# Fitting a helical minibinder to a YdhG-like domain

A binder at this site has to solve two chemical problems at once. The target, a bacterial YdhG-like domain-containing protein, presents strands with aromatic and small side chains, bordered by loops that carry tryptophans, lysines and arginines. Nonpolar surface gains from being covered, but any charged or polar group covered along with it needs a partner to replace the water it loses.

The structures and binding outcomes described here all come from computation, with no experimental measurement.

Target sequence: MVVINTFSDFLAKIDNVNHRERTEAILDWILKTFPNLKPEIKWNQPMFTDHGTYIIGFSTAKKHLAVAPEEVTIAKFSDQIKNSGYSHTKGLFRIGWEQEVDYKLLEEIIKFNIEDKLDTTTFWR

Starting binder, 66 residues: DEKEIKLFIMFLVDKYVDDDDEVEKISEKAEKPAFKIIKENGEISREDMTKFTFDVIKEELGINLQ

Modelled complex:
Amino acid sequence: MVVINTFSDFLAKIDNVNHRERTEAILDWILKTFPNLKPEIKWNQPMFTDHGTYIIGFSTAKKHLAVAPEEVTIAKFSDQIKNSGYSHTKGLFRIGWEQEVDYKLLEEIIKFNIEDKLDTTTFWR
Amino acid sequence: DEKEIKLFIMFLVDKYVDDDDEVEKISEKAEKPAFKIIKENGEISREDMTKFTFDVIKEELGINLQ
Repeated sequence: MVVINTFSDFLAKIDNVNHRERTEAILDWILKTFPNLKPEIKWNQPMFTDHGTYIIGFSTAKKHLAVAPEEVTIAKFSDQIKNSGYSHTKGLFRIGWEQEVDYKLLEEIIKFNIEDKLDTTTFWR
Repeated sequence: DEKEIKLFIMFLVDKYVDDDDEVEKISEKAEKPAFKIIKENGEISREDMTKFTFDVIKEELGINLQ
């Protein structure tokens, strides 16, 4: 319930039903898999924080879902991101709407950020 | 905060630019006027940041929207 209410305005702005359902499924999966993460909206973008620090954020585009787990994590997982078939910049990677969602990759990325930022007291690493 | 600004700009550029390297180039160019406004005013609105980013996209892609 809290996840749906927190992200409802963001999800409602996604016109394509399949894109909206994919995005909702990913966000819901994150909360179920990592129930201690806090869902937040900042600058109209959905994100998750842990003890006040940024863990991962999302944005929708015409052809893909953009996933931003911070630059350090992109660099660490760049080979695995590429092996899943996803392009990336320094700060985000792209899951095309026609591509399969690699939930194992997402789980490893989020787990790494939670563990790496246990002692982080600032919003950004 | 610069990191927050950088991410917002990159998400916005990413919506309109397909090539990964172009996303990075355009994002870096759009950051400069945003950081100047933060230095001068202490903050920047989401609306101003969007405008500056969109203007850079238009210039770099060679699009004239009237």

The binder's first helix lies across the target's strands, with further contacts from the following loop and the second and third helices. Each step makes a mutation in the template, meaning the best design so far, and compares the result with it.

## Step 1: L7A

Binder Leu7, in the first helix, rests against target Tyr54, Ala68 and Trp124. Shortening it to alanine leaves predicted affinity about the same, and the template stays. Ala7 touches target Trp43 and Trp124, while binder Glu4, Met10 and Phe11 lose contact with target Trp124, Thr89 and Leu92, respectively. The leucine's extra reach apparently contributes little.

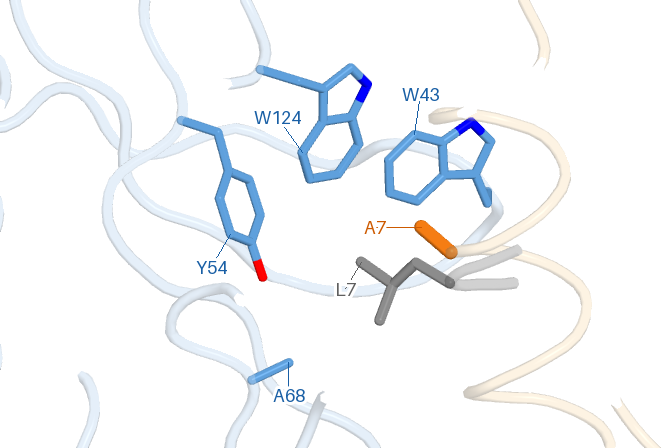
L7A with target Trp43, Tyr54, Ala68 and Trp124, showing the old side chain in gray, the new one in orange and target residues in blue. These views use one predicted model apiece and draw its polar contacts as dashes; only those that persist from model to model count as bonds in the text.

## Step 2: F11W

One turn along, binder Phe11 lies over target Phe58, Ser59, Ala66, Ala68 and Leu92. With tryptophan here the design ranks about level, so Phe11 is kept. The larger ring reaches target Gln45 and Gly57 but leaves Ala66 and Leu92, and binder Arg46 loses its hydrogen bond to target Asn44. Small residues on these strands probably leave room for either ring, with gains offsetting losses.

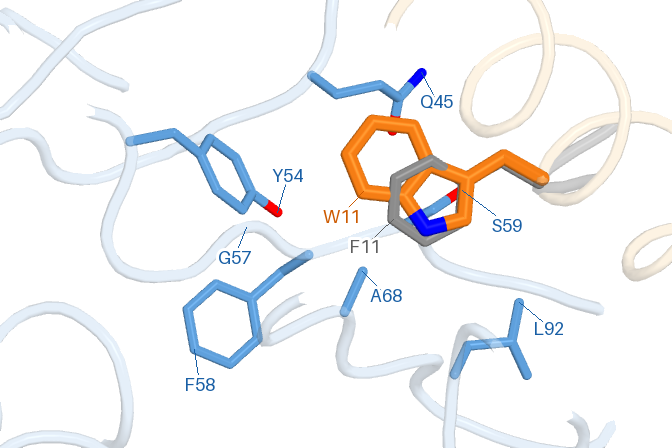
F11W with target Gln45, Tyr54, Gly57, Phe58, Ser59, Ala68 and Leu92.

## Step 3: K15L

Binder Lys15 hydrogen-bonds to target Ser59 and the backbone of Thr60. The leucine variant is predicted to bind far worse and is dropped. It has no reliably modelled position on the target, so its contacts cannot be interpreted. Leucine's side chain cannot donate hydrogen bonds, which suggests that the lysine's amino group helps secure this end of the helix.

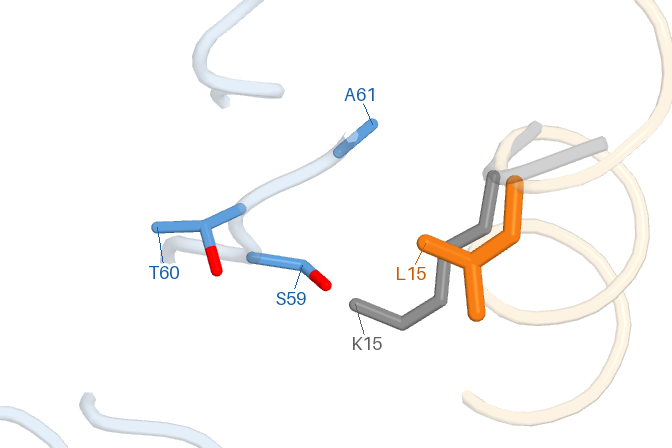
K15L with target Ser59, Thr60 and Ala61.

## Step 4: E4S

Near the start of the first helix, binder Glu4 forms a salt bridge with target Lys42, hydrogen-bonds to Trp43 and lies against both Trp43 and Trp124. Serine raises predicted affinity, and E4S enters the template.

Ser4 still touches Trp43 and now hydrogen-bonds to Trp124. The salt bridge is gone, as are the bond from binder Arg46 to target Asn44 and the contact of binder Met49 with Trp43. One possible explanation is that holding a carboxylate between aromatic rings costs more in lost hydration than the salt bridge repays.

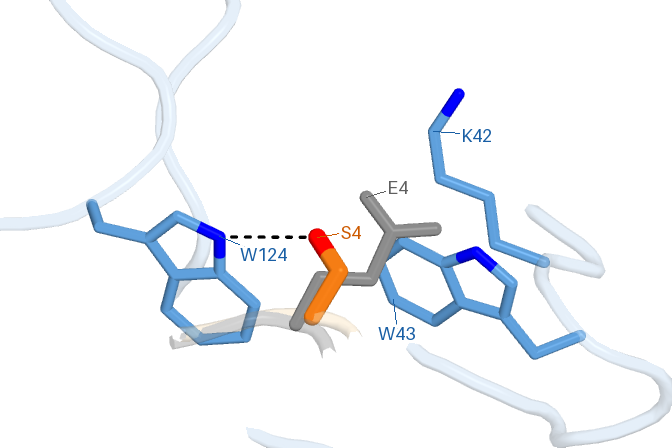
E4S with target Lys42, Trp43 and Trp124.

## Step 5: S4W

Binder Ser4, touching target Trp43 and bonded to Trp124, is now exchanged for tryptophan. The computed effect is neutral, and serine remains. Trp4 spreads across target Lys42, Gln45, Met47 and Trp124, and binder Met49 regains Trp43. Since a small and a large uncharged residue do about equally well, the earlier gain more likely came from removing glutamate than from reducing size.

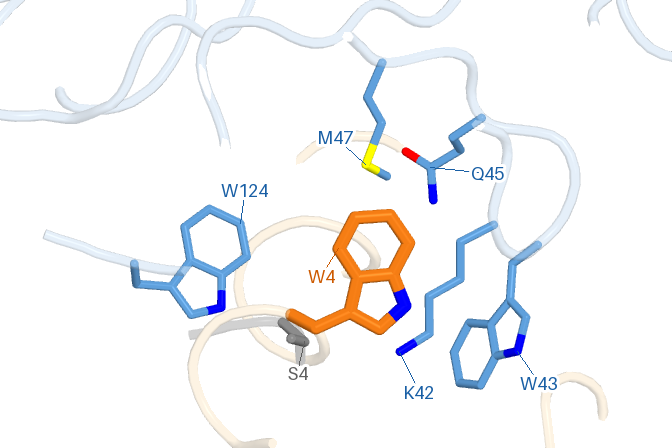
S4W with target Lys42, Trp43, Gln45, Met47 and Trp124.

## Step 6: K6Y

Binder Lys6, on the flank of the first helix, only grazes target Glu71. Tyrosine in its place ranks worse and is not adopted. Tyr6 does form a hydrogen bond to Glu71, but this may be a poor exchange for a positive charge near that carboxylate. An added bond need not be a net gain.

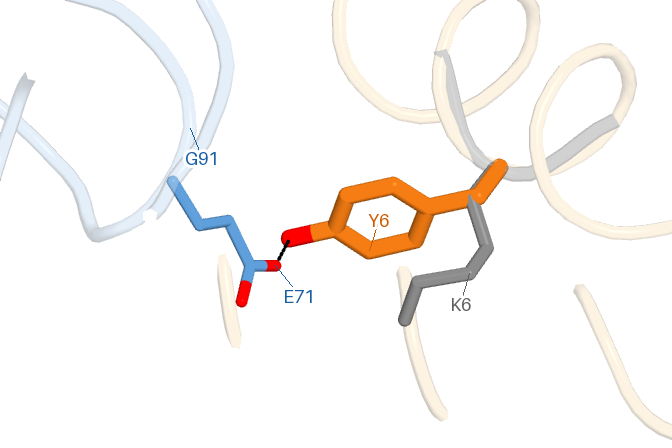
K6Y with target Glu71 and Gly91.

## Step 7: K3F

Binder Lys3 lays its chain against target Trp124 and hydrogen-bonds to the backbone of Arg125. Predicted affinity holds steady with phenylalanine, leaving the template unchanged. Phe3 keeps the tryptophan contact without the hydrogen bond. Either the ring compensates, or a bond to the target's last residue is worth little.

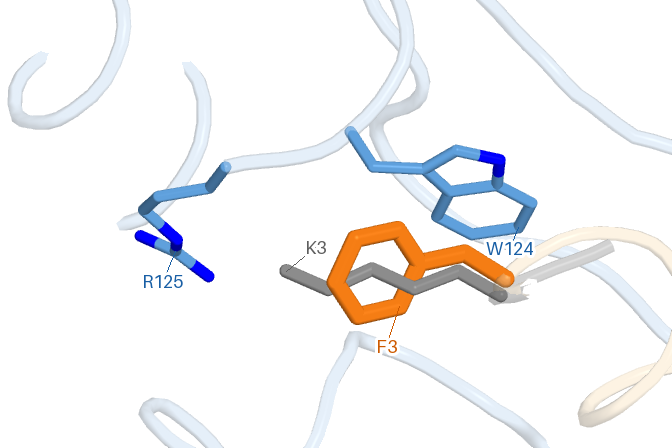
K3F with target Trp124 and Arg125.

## Step 8: V17Y

In the loop after the first helix, binder Val17 uses its backbone to hydrogen-bond to target Arg94. The tyrosine variant is expected to be a weaker binder, so valine stays. The backbone bond survives, and binder Ser4 gains contact with target Trp124. These contacts do not explain the loss, which may arise from how the binder's own loop accommodates a ring.

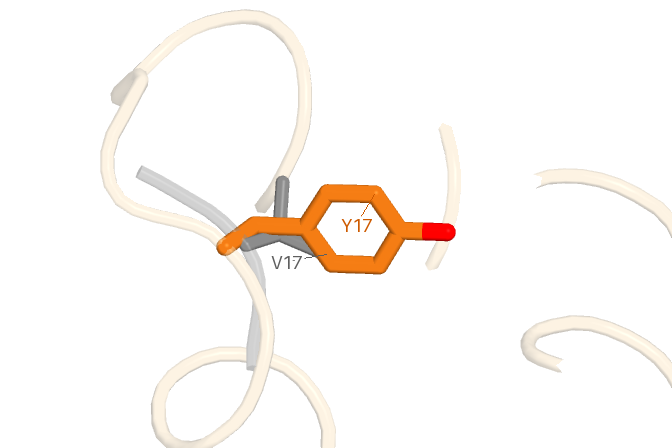
V17Y, with no target residue close enough to be drawn.

## Step 9: K15L

Leucine again replaces binder Lys15, the partner of target Ser59 and the Thr60 backbone, this time in the template carrying E4S. Predicted affinity falls, though less steeply than in step 3, and lysine is retained. Leu15 touches target Ala61, and binder Lys6 forms a salt bridge with target Glu71. Neither appears to make up for the missing hydrogen bonds. The same direction of change in both backgrounds strengthens the case for a donor here.

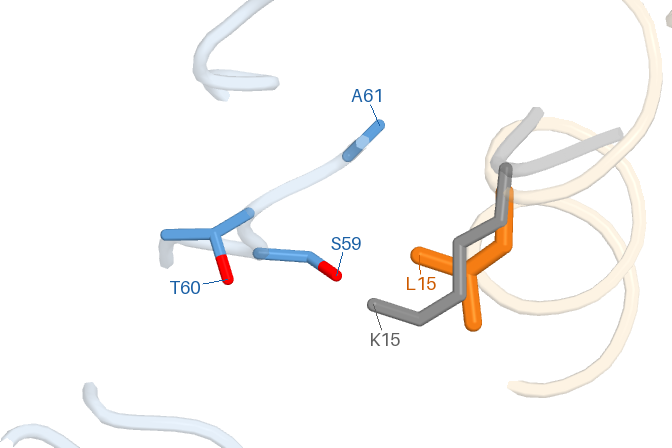
K15L in the E4S template, with target Ser59, Thr60 and Ala61.

## Step 10: R46M

Binder Arg46, in the third helix, touches target Trp43 but has lacked its bond to Asn44 since step 4. Methionine is computed to be favorable, and R46M joins E4S in the template.

Met46 contacts target Met1, Trp43 and Asn44, and binder Thr50 also reaches Met1. A flexible, nonpolar side chain plausibly suits this patch because it can cover the tryptophan and methionine without bringing along a charge that needs a partner.

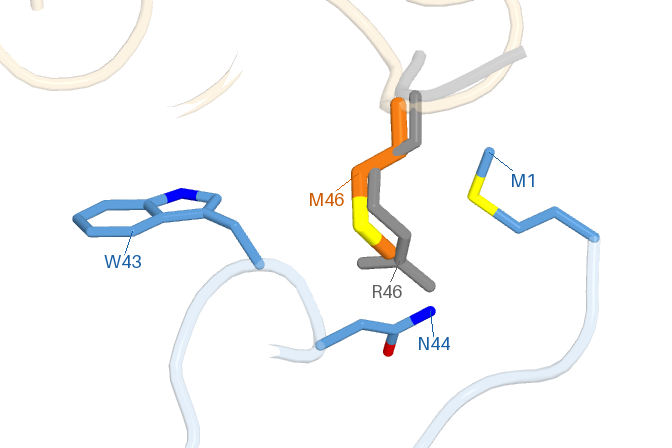
R46M with target Met1, Trp43 and Asn44.

## Step 11: E24K

Binder Glu24, in the second helix, sits against target Thr89 and Lys90 and hydrogen-bonds to the Lys90 backbone. The lysine variant is predicted to bind worse and is set aside. Lys24 makes only glancing contact with Lys90. Binder Leu7 also loses target Tyr54, Met10 loses Thr89, and Val17 loses its backbone bond to Arg94. Swapping an acceptor for a positive charge beside a target lysine probably loosens this edge, with effects that spread along the interface.

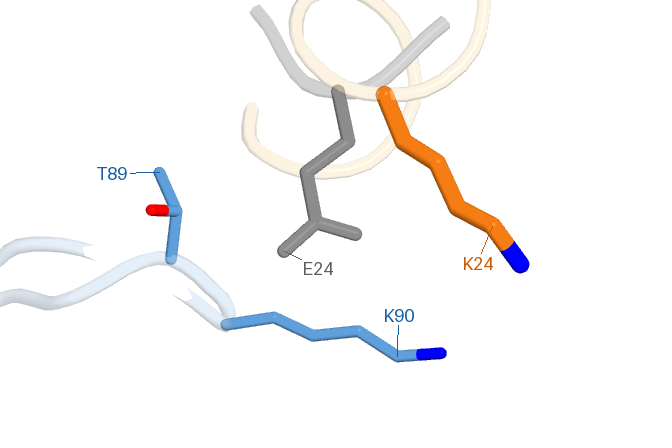
E24K with target Thr89 and Lys90.

## Step 12: D14G

Binder Asp14, late in the first helix, hydrogen-bonds to target His64, lies against His64 and Leu92, and forms a salt bridge with Arg94. Glycine is computed to be unfavorable, so aspartate stays. Gly14 only brushes target Ala61, His64 and Arg94. Binder Lys15 gains contact with Ala61, and binder Asp20 touches target Thr89 and bonds to the His88 backbone, evidently without compensating. The loss of a well-paired carboxylate is a likely cause, although glycine also tends to destabilize helices.

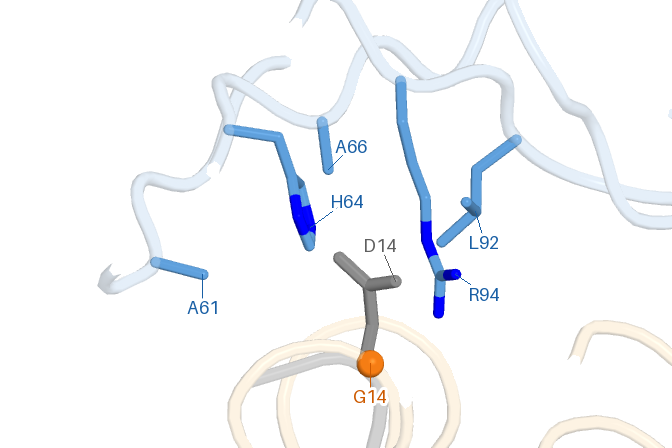
D14G with target Ala61, His64, Ala66, Leu92 and Arg94.

## Step 13: M10V

From the middle of the first helix, binder Met10 extends to target Thr89, Gly91 and Leu92. Valine makes no clear difference to predicted affinity and is not carried forward. Val10 touches only Leu92, suggesting that nonpolar contact with that residue is enough here.

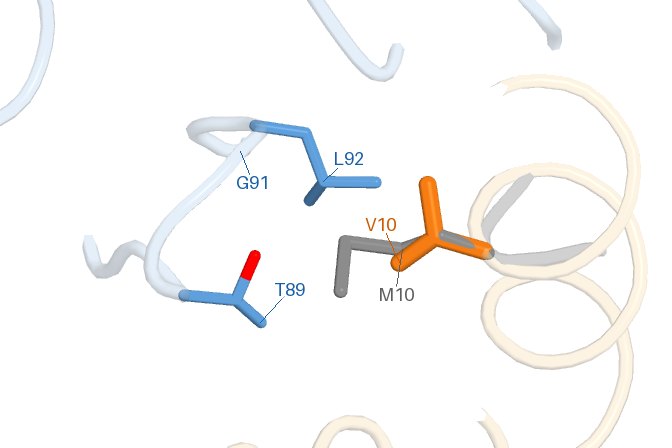
M10V with target Thr89, Gly91 and Leu92.

## Step 14: D1S

Binder Asp1, just ahead of the first helix, hydrogen-bonds to target Trp124. With serine, predicted affinity rises sharply, and D1S is added to the template.

Ser1 also hydrogen-bonds to Trp124, so the contacts alone do not explain the gain. As at position 4, shedding a negative charge near this tryptophan may help, while the small hydroxyl side chain preserves the bond.

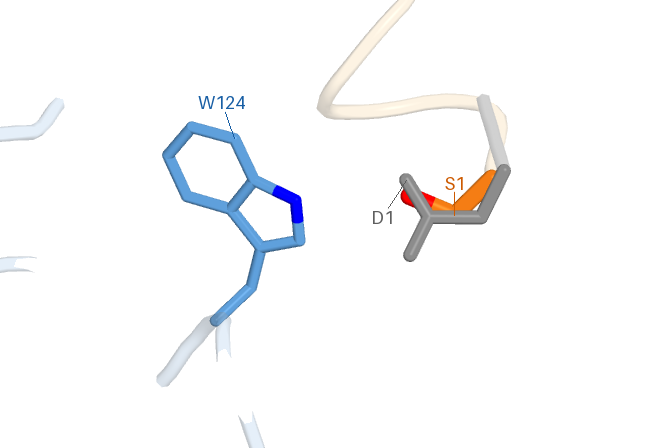
D1S with target Trp124.

## Step 15: S4A

Alanine removes the hydroxyl of binder Ser4, the residue that touches target Trp43 and hydrogen-bonds to Trp124. The design ranks about the same, and serine is kept. Ala4 rests against both tryptophans, while binder Leu7 loses a contact it had acquired with Trp43. The hydrogen bond therefore looks dispensable. What serine, tryptophan and alanine share is the absence of glutamate's charge.

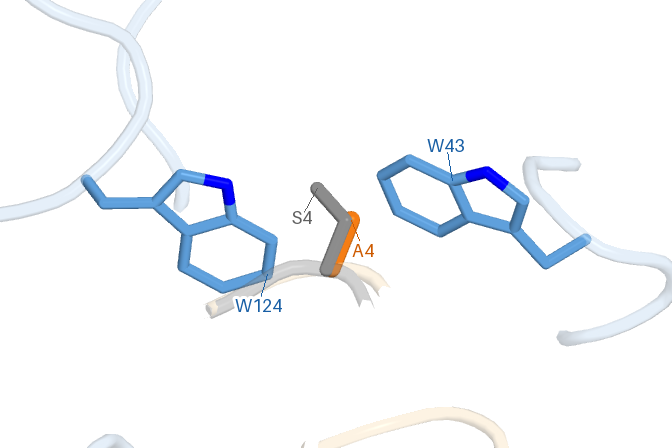
S4A with target Trp43 and Trp124.

## Step 16: S1Y

Binder Ser1, hydrogen-bonded to target Trp124, becomes tyrosine. This design is expected to be a much weaker binder, and the template keeps serine. Tyr1 finds no lasting contact with the target. Farther along the helix, binder Leu7 loses target Trp43 and Phe11 loses Gly57. Being uncharged is evidently insufficient here: the position seems to need a short side chain that holds the bond to Trp124.

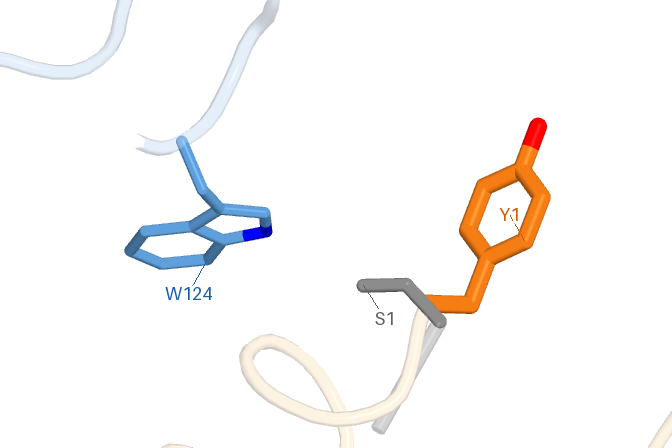
S1Y with target Trp124.

## Step 17: F8M

Binder Phe8, in the first helix, lies against target Trp43. Methionine lowers predicted affinity steeply and is not kept. Met8 still touches Trp43, and binder Lys6 gains a salt bridge to target Glu71. However, binder Leu7 loses Trp43, Phe11 loses Gly57, and Met46 loses target Met1. The rigid phenyl ring may brace the tryptophan and the surrounding binder residues in a way that a flexible chain cannot.

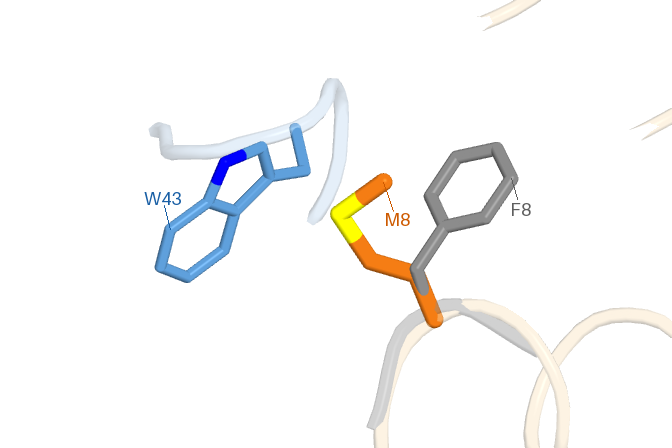
F8M with target Trp43.

## The resulting design

The best design carries D1S/E4S/R46M. It is predicted to bind far better than the starting binder, and its interface is modelled with confidence.

Final sequence: SEKSIKLFIMFLVDKYVDDDDEVEKISEKAEKPAFKIIKENGEISMEDMTKFTFDVIKEELGINLQ

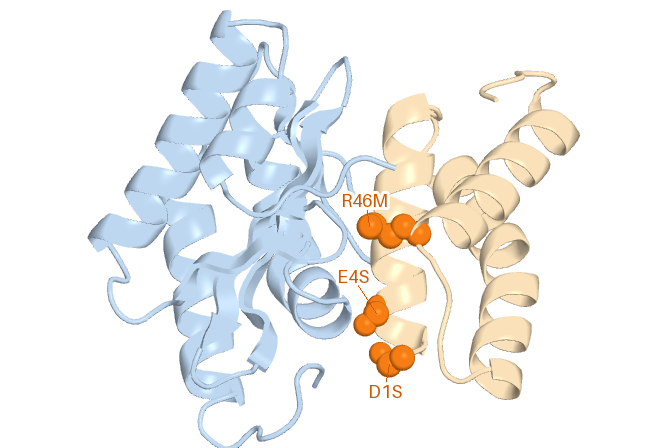
The whole final complex, with the target in pale blue, the binder in pale orange and the side chains that differ from the start as orange spheres.

## What this target wants from a binder

Around target Trp43 and Trp124, the predictions favor replacing certain charges with uncharged side chains. Binder position 1 does best with serine bonded to Trp124, ahead of aspartate and far ahead of tyrosine. Position 4 accepts serine, alanine or tryptophan, with glutamate the one to avoid. Against Trp43, position 8 favors phenylalanine over methionine, whereas position 46 favors methionine over arginine.

The middle of the interface is nonpolar and more forgiving. Binder position 11 covers the strands with either phenylalanine or tryptophan, positions 7 and 10 each tolerate a smaller nonpolar residue, and position 3 takes lysine or phenylalanine beside Trp124.

Along the polar rim, the predictions favor keeping charges that have partners: binder Asp14 with target His64 and Arg94, binder Lys15 with target Ser59 and the Thr60 backbone, and binder Glu24 with the target's Lys90 loop. Removing these side chains' polar groups or reversing the charge at 24 lowers predicted affinity, as does tyrosine at binder position 6 or 17.